The target was a pentapeptide repeat-containing protein from an unclassified Microcoleus.

Target sequence: MSTLTLASTDLSGSVLIGARISNSNFRKANLTNTNLDGADLRFSDLRDANLSNANLRNANMDGASLDRASMAGTTMSDGRKNQ

Starting minibinder sequence: GNEVLLTIYVYPKGSKIPILKIRIVYNKDTKKYRTVLEANPKQAIHDAEVFQLAAEIGKAYEDKKKREKLLKELVKYLKEEHGLDVEVEE

Folding the sequences together gives this model.
């Protein structure tokens, strides 16, 4: 079985509160409108992902790669809403 | 527009409360499938391969043979690697 990744997948609208998803590949994934409150995203690859209107309050983003991610309307880990 | 085509409930052995609910949702307006994951925050599965297989089922939903293969693989993985009970509802 080939290794499956979450790259380029559509997970929009998912509720992943407190999910333990560190070291995970989310390149180009659609994460719009997801609830990632308190999720562990350490060292995850979020390059080119769409996080628009996602909730990242209390998420651990240490070491995560966010190059070119879309973040419009996203609630950031400190609770501030991105424009 | 949105229609739930498949629901997968994942339970700890002996429990009636799921720790993960996976739904494959079809939007009739956009004609696209998506995978909606609802993980229990107190008992969250930390295995990204479970989420990956779930997303692939949604991505390949129209291919019946591939969908069935991936579903069997997901159920087997949950039972064998995590000791979990799985209920599939269409």
């Amino acid at each position: 079985m080939s290794t499956l990744t979450l790259a380029s997948t559509d997970l929009s609208g998912s509720v992943l509160i407190g999910a333990r998803i560190s070291n995970s590949n989310f390149r180009k994934a659609n994460l719009t409108n997801t609830n990632l409150d308190g999720a562990d995203l350490r060292f995850s690859d979020l390059r080119d992902a769409n996080l628009s209107n996602a909730n990242l309050r209390n998420a651990n983003m240490d070491g995560a790669s966010l190059d070119r991610a879309s973040m419009a309307g996203t609630t950031m880990s400190d609770g501030r809403k991105n424009q | 527009g949105n229609e739930v085509l498949l629901t997968i409930y994942v339970y700890p052995k002996g429990s009636k409360i799921p720790i993960l609910k996976i739904r494959i949702v079809y939007n009739k307006d956009t004609k696209k499938y998506r995978t909606v994951l609802e993980a229990n925050p107190k008992q969250a599965i930390h295995d990204a391969e479970v989420f990956q297989l779930a997303a692939e089922i949604g991505k390949a939903y129209e291919d019946k043979k591939k969908r069935e293969k991936l579903l069997k693989e997901l159920v087997k993985y949950l039972k064998e690697e995590h000791g979990l009970d799985v209920e599939v509802e269409e």

All structures and effects on binding described here were predicted by computer, not measured.

Trial 1 changed Q to S at position 52, in the binder's first helix, and our model estimated that this boosted binding. Glutamine had rested against target L4 and L6. Serine kept the L4 contact and formed a hydrogen bond to the backbone of target T5, suggesting that a short hydroxyl side chain suited this close approach. The variant became the running best.

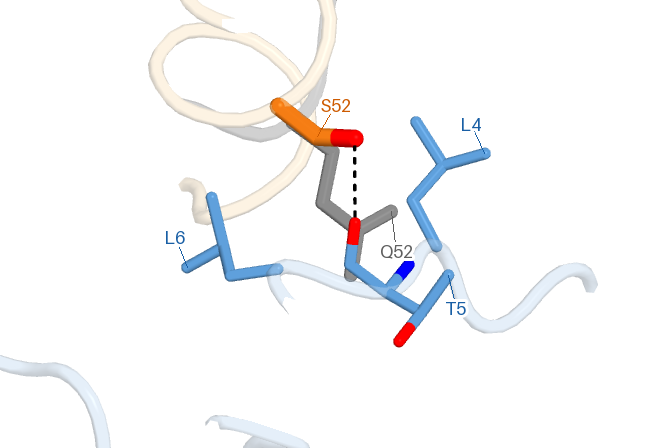
Q to S at position 52, with the old side chain in gray, the new one in orange, and target L4, T5 and L6 in blue. Only one of the repeated predictions is pictured each time, with dashes for its possible hydrogen bonds; a bond that most other predictions lack is treated as absent in the text.

With E to Q at position 56 in trial 2, the binder's predicted affinity for the target rose. In the running best, this first-helix glutamate had no stable target contact, and glutamine only grazed target T5. So light a contact explained little, though removing a negative charge near the target backbone may have helped. The change was kept.

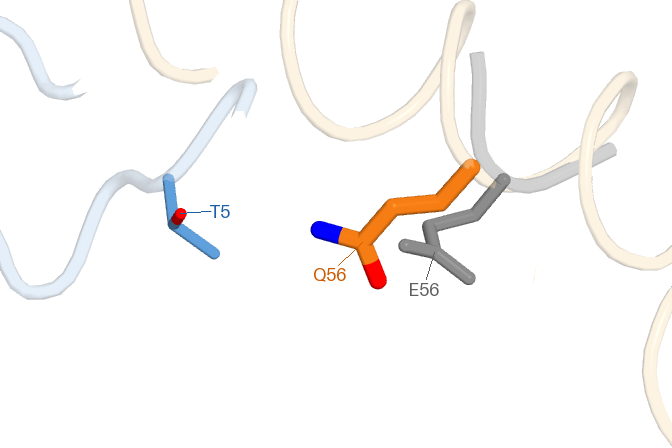
E to Q at position 56, beside target T5.

In trial 3, S to N at position 52 yielded a much looser binder in the prediction. Asparagine lay against target L4 and L6, as serine by then did, but lost the hydrogen bond to the T5 backbone. Elsewhere, binder L37 left target L11 and binder F51 reached target A19. Since glutamine had also fared worse than serine, the site appeared to prefer a small side chain. Serine stayed.

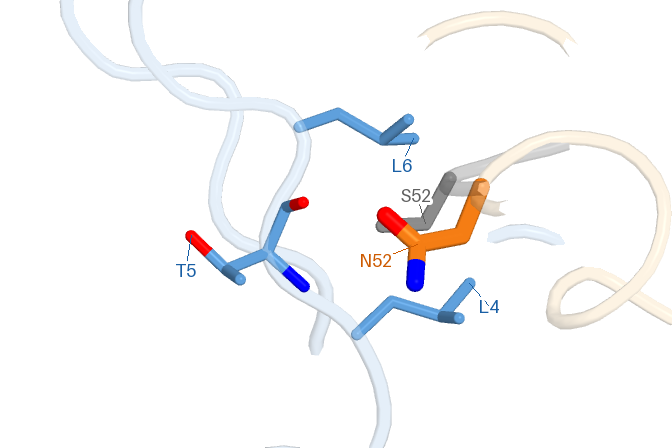
S to N at position 52, with target L4, T5 and L6.

The binder bearing A to E at position 55, in trial 4, was predicted to stick to the target far worse than the running best. Alanine had sat against target T9 from the first helix, whereas the variant could not be placed reliably on the target. A long, charged side chain probably did not fit where a methyl group had, and alanine was retained.

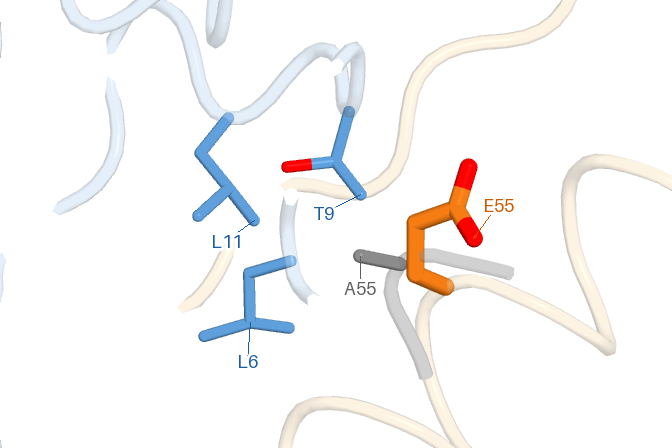
A to E at position 55, with target L6, T9 and L11.

Trial 5 combined A to M at position 39 with K to E at position 66, and our model estimated that the pair improved binding. On the binder's third strand, methionine preserved the backbone pairing with target V15 and added hydrophobic contact with target L16 and A19, while binder R34 lost its hydrogen bond to the target S12 backbone. Position 66, in the second helix, had no lasting target contact before or after. The new packing offered a plausible explanation, but neither change was tested alone. Both were carried forward.

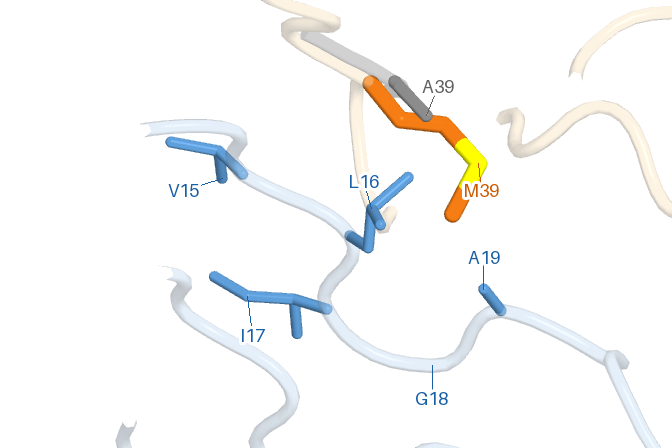
A to M at position 39, with target V15, L16, I17, G18 and A19.

With R to E at position 34 in trial 6, the computed affinity fell sharply. This third-strand arginine had lain against target D10 and S12, and with glutamate no dependable bound arrangement emerged. Repulsion between the new carboxylate and target D10 was a reasonable inference. The change was dropped.

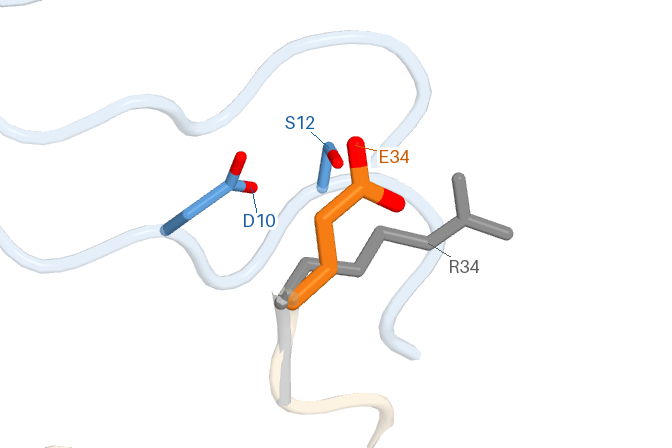
R to E at position 34, with the variant laid onto the earlier design's pose beside target D10 and S12.

F to I at position 51, applied in trial 7, yielded a binder predicted to hold the target more tightly. From the first helix, phenylalanine had touched target L16 and I21; isoleucine instead met target L6, L11 and L16. The smaller, branched side chain seemed to nest better among these leucines. Binder H46 and A48 also gained backbone hydrogen bonds with the backbone of target R20, and H46 shifted its packing from target R20 to A19. Binder L37 and M39 lost contact with target L11 and A19, respectively. This variant became the running best.

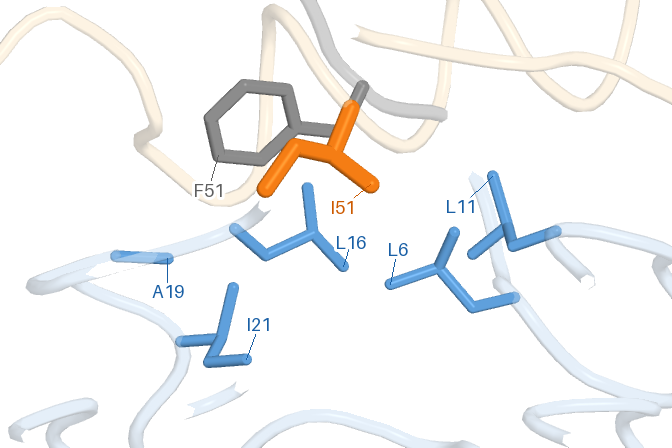
F to I at position 51, with target L6, L11, L16, A19 and I21.

In trial 8, the binder bearing E to Q at position 38 was expected to stick about as well as the running best. Both residues merely brushed target V15 from the third strand, so the charge here appeared to matter little. The change was not adopted.

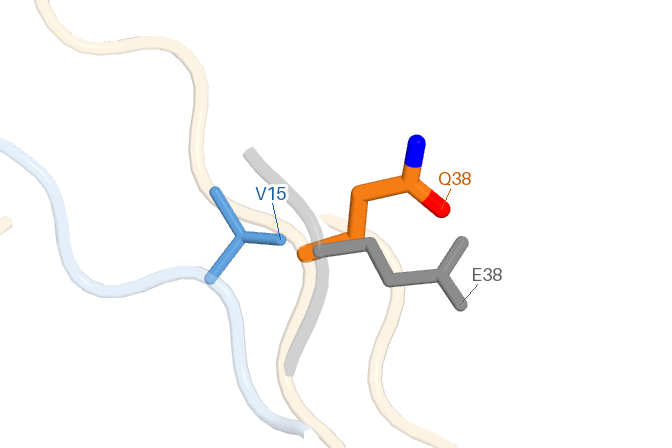
E to Q at position 38, beside target V15.

For trial 9, our model estimated that R to H at position 34 diminished binding. Histidine still touched target D10. Binder K59 lost a hydrogen bond to the target A7 backbone, while binder S52 regained one to the target T5 backbone that had lapsed in the running best. Taken with the larger loss for glutamate, the result for mostly neutral histidine suggested a preference for positive charge near target D10. Arginine stayed.

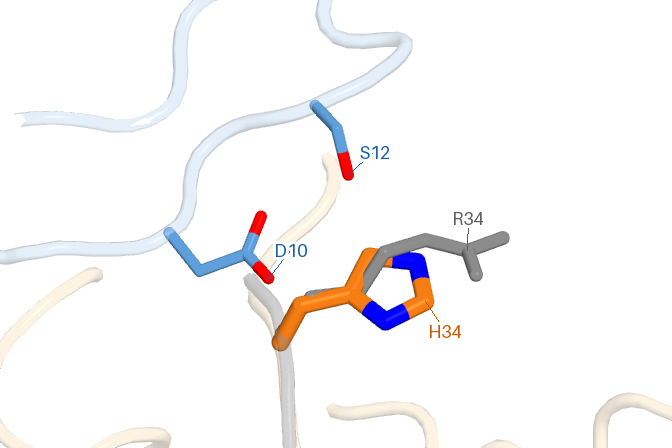
R to H at position 34, with target D10 and S12.

With K to E at position 64 in trial 10, the modelled affinity stayed about where it was. Neither residue made a persistent target contact from this second-helix site, which probably explained why a charge reversal was tolerated. The running best was unchanged.

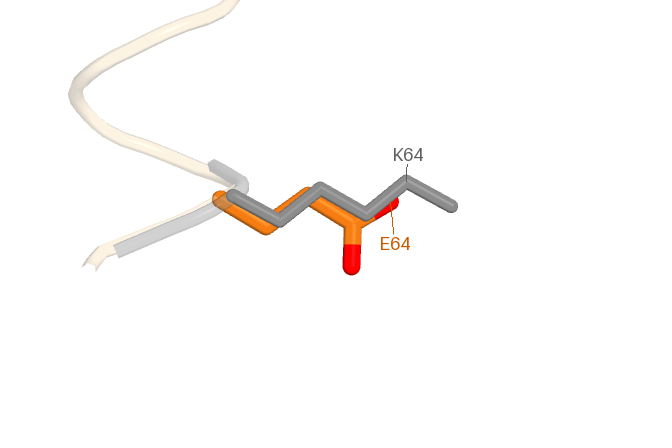
K to E at position 64, with no target residue close enough to be drawn.

Trial 11 applied V to P at position 36, yielding a far looser binder in the model. Valine had only skimmed target S12, G13 and S14, and proline still skimmed S12 and S14. The larger losses were next door: binder T35 gave up its contact with target L11 and its backbone hydrogen bond to target S14, and binder L37 came off target L16. Binder R34 recovered its bond to the target S12 backbone. Proline, with its constrained ring, probably distorted the third strand, and it was rejected.

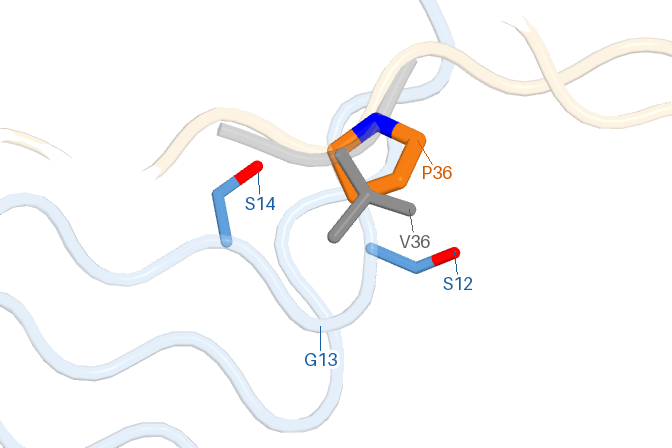
V to P at position 36, with target S12, G13 and S14.

The binder bearing both E to Q at position 38 and H to Y at position 82, in trial 12, was predicted to stick about as well as the running best. Position 38 remained in marginal contact with target V15. In the second helix, tyrosine formed a hydrogen bond to target R20 where histidine had made no steady contact. That bond brought no evident benefit, perhaps because water could satisfy the same groups. Neither change was kept.

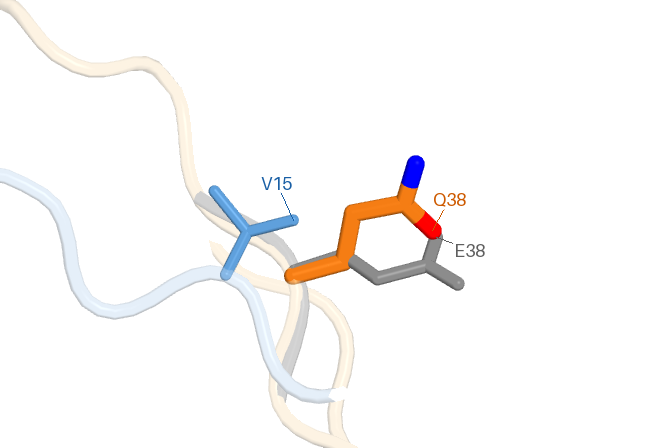
E to Q at position 38, shown with target V15.

In trial 13, our model estimated that E to V at position 38 left binding essentially unchanged. Valine settled against target V15, which glutamate had hardly reached. With acidic, amide and hydrophobic side chains all faring alike, this side chain seemed to contribute little. Glutamate remained.

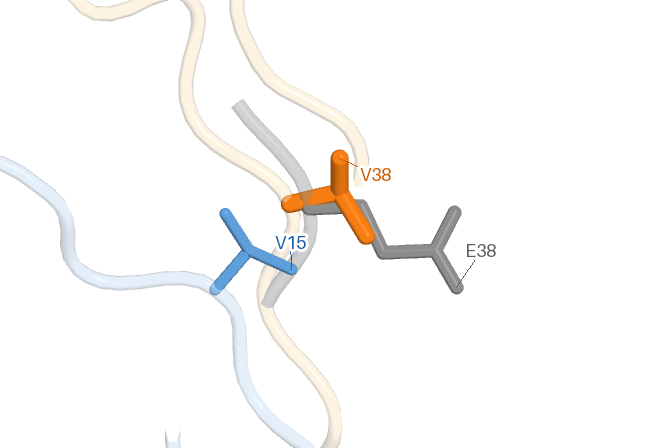
E to V at position 38, beside target V15.

With L to P at position 37 in trial 14, the predicted affinity fell steeply. Proline kept the backbone pairing with target V15 and touched target S14 and L16, but leucine's backbone hydrogen bond to S14 disappeared, consistent with proline having no amide hydrogen to donate. Binder T35 and A55 also lost contact with target L11, and binder Q56 lost a hydrogen bond to the target T5 backbone. New bonds from binder R34 to target S12 did not make up the difference, and leucine stayed.

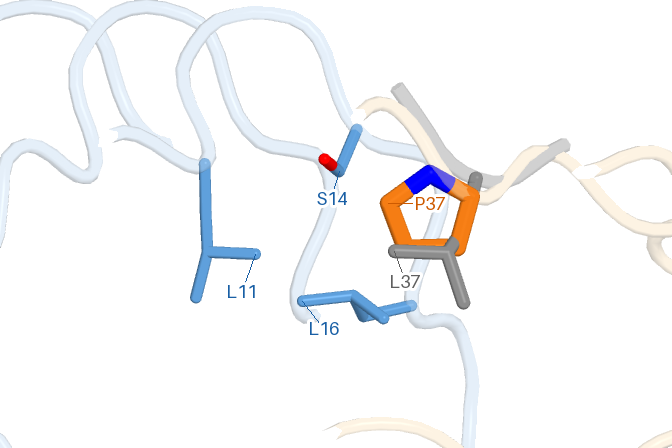
L to P at position 37, with target L11, S14 and L16.

T to F at position 35, applied in trial 15, yielded a much weaker binder by prediction. Threonine had paired with the backbone of target D10, rested on target L11 and bonded through its own backbone to target S14. The variant had no trustworthy placement on the target, so its contacts could not be read. The aromatic ring may have been too bulky to let the strand approach. The change was discarded.

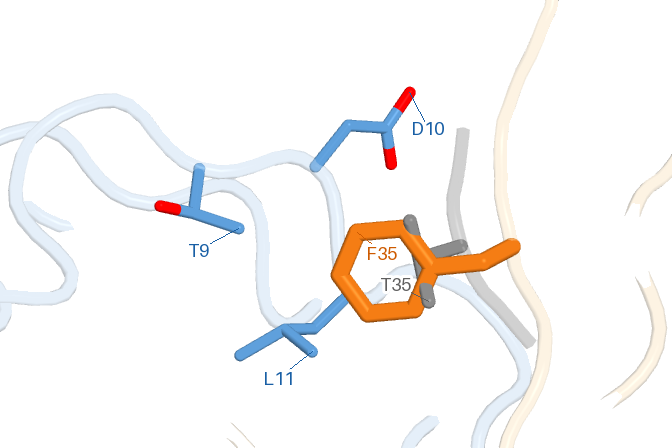
T to F at position 35, with target T9, D10 and L11.

In trial 16, the binder bearing K to H at position 59 was computed to stick about as well as the running best. Lysine had reached from the first helix to hydrogen-bond with the target A7 backbone. Histidine instead leaned on target S8 and T9, while binder H46 gained a bond to the target I17 backbone. The exchange appeared roughly even, and lysine was retained.

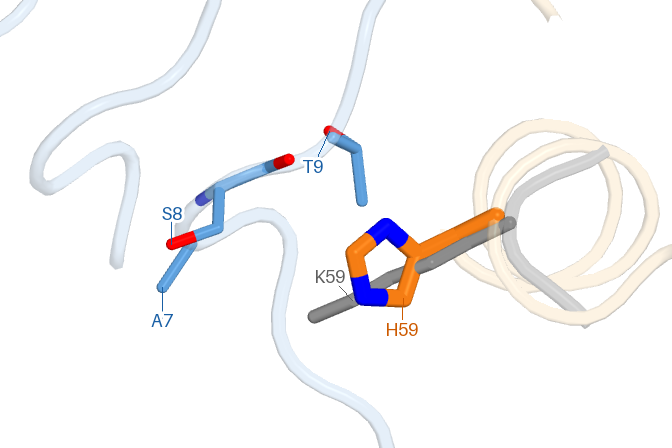
K to H at position 59, with target A7, S8 and T9.

For trial 17, our model estimated that L to W at position 53 made no appreciable difference to binding. Both side chains lay against target L4 from the first helix. The larger ring found no additional partner, suggesting that leucine already supplied the useful hydrophobic contact. Leucine stayed.

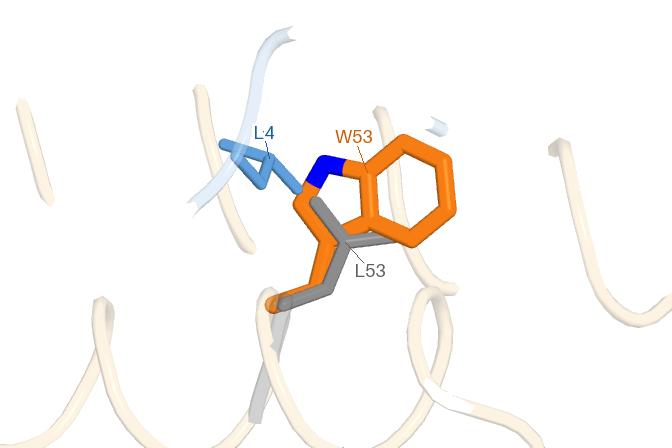
L to W at position 53, beside target L4.

With Q to E at position 56 in trial 18, the modelled affinity fell a long way. Glutamine had hydrogen-bonded to the target T5 backbone in the running best, whereas glutamate only grazed target L4 and T5. Binder M39 gained contact with target I17. An amide can donate a hydrogen bond to a backbone carbonyl and a carboxylate cannot, which could account for this result and agreed with the direction of trial 2. Glutamine was retained.

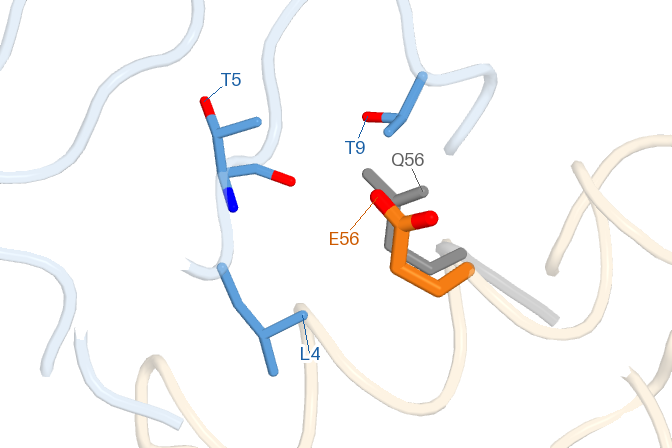
Q to E at position 56, with target L4, T5 and T9.

The best design overall came from trial 7. It carried A to M at position 39, F to I at position 51, Q to S at position 52, E to Q at position 56 and K to E at position 66. It was predicted to bind far better than the starting design, with a confidently modelled interface.

Final sequence: GNEVLLTIYVYPKGSKIPILKIRIVYNKDTKKYRTVLEMNPKQAIHDAEVISLAAQIGKAYEDKKEREKLLKELVKYLKEEHGLDVEVEE

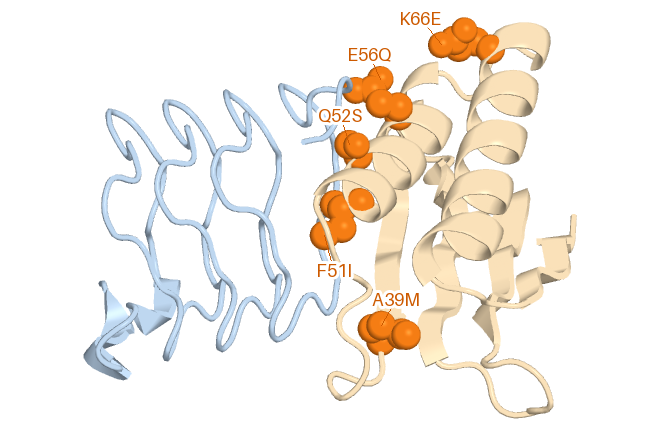
The whole final complex, with the target in pale blue, the binder in pale orange and the side chains that differ from the start as orange spheres.

Overall, the predictions favored a binder that laid an undistorted strand along target D10 to L16 and a closely fitting helix against target L4 to L11. On the strand, binder T35 and L37 supplied backbone hydrogen bonds and packing, and positively charged arginine was the best residue tried at position 34, beside target D10. Binder M39 was favored only together with E66, and neither held a steady contact in the final complex. Beyond the strand, binder P41 touched target I17, and the backbones of binder A44, H46 and A48 held target R20, though none of these positions was varied.

On the helix, the predictions favored branched, aliphatic isoleucine at position 51 among the target's leucines, small residues at positions 52 and 55 (serine and alanine), and a neutral hydrogen-bond donor, glutamine, at position 56. Binder positions 38, 53, 59, 64 and 82 tolerated the changes tried without gain. The predictions argued against proline at position 36 or 37, a bulky ring at 35, an amide side chain at 52, histidine at 34, and glutamate at 34, 55 or 56.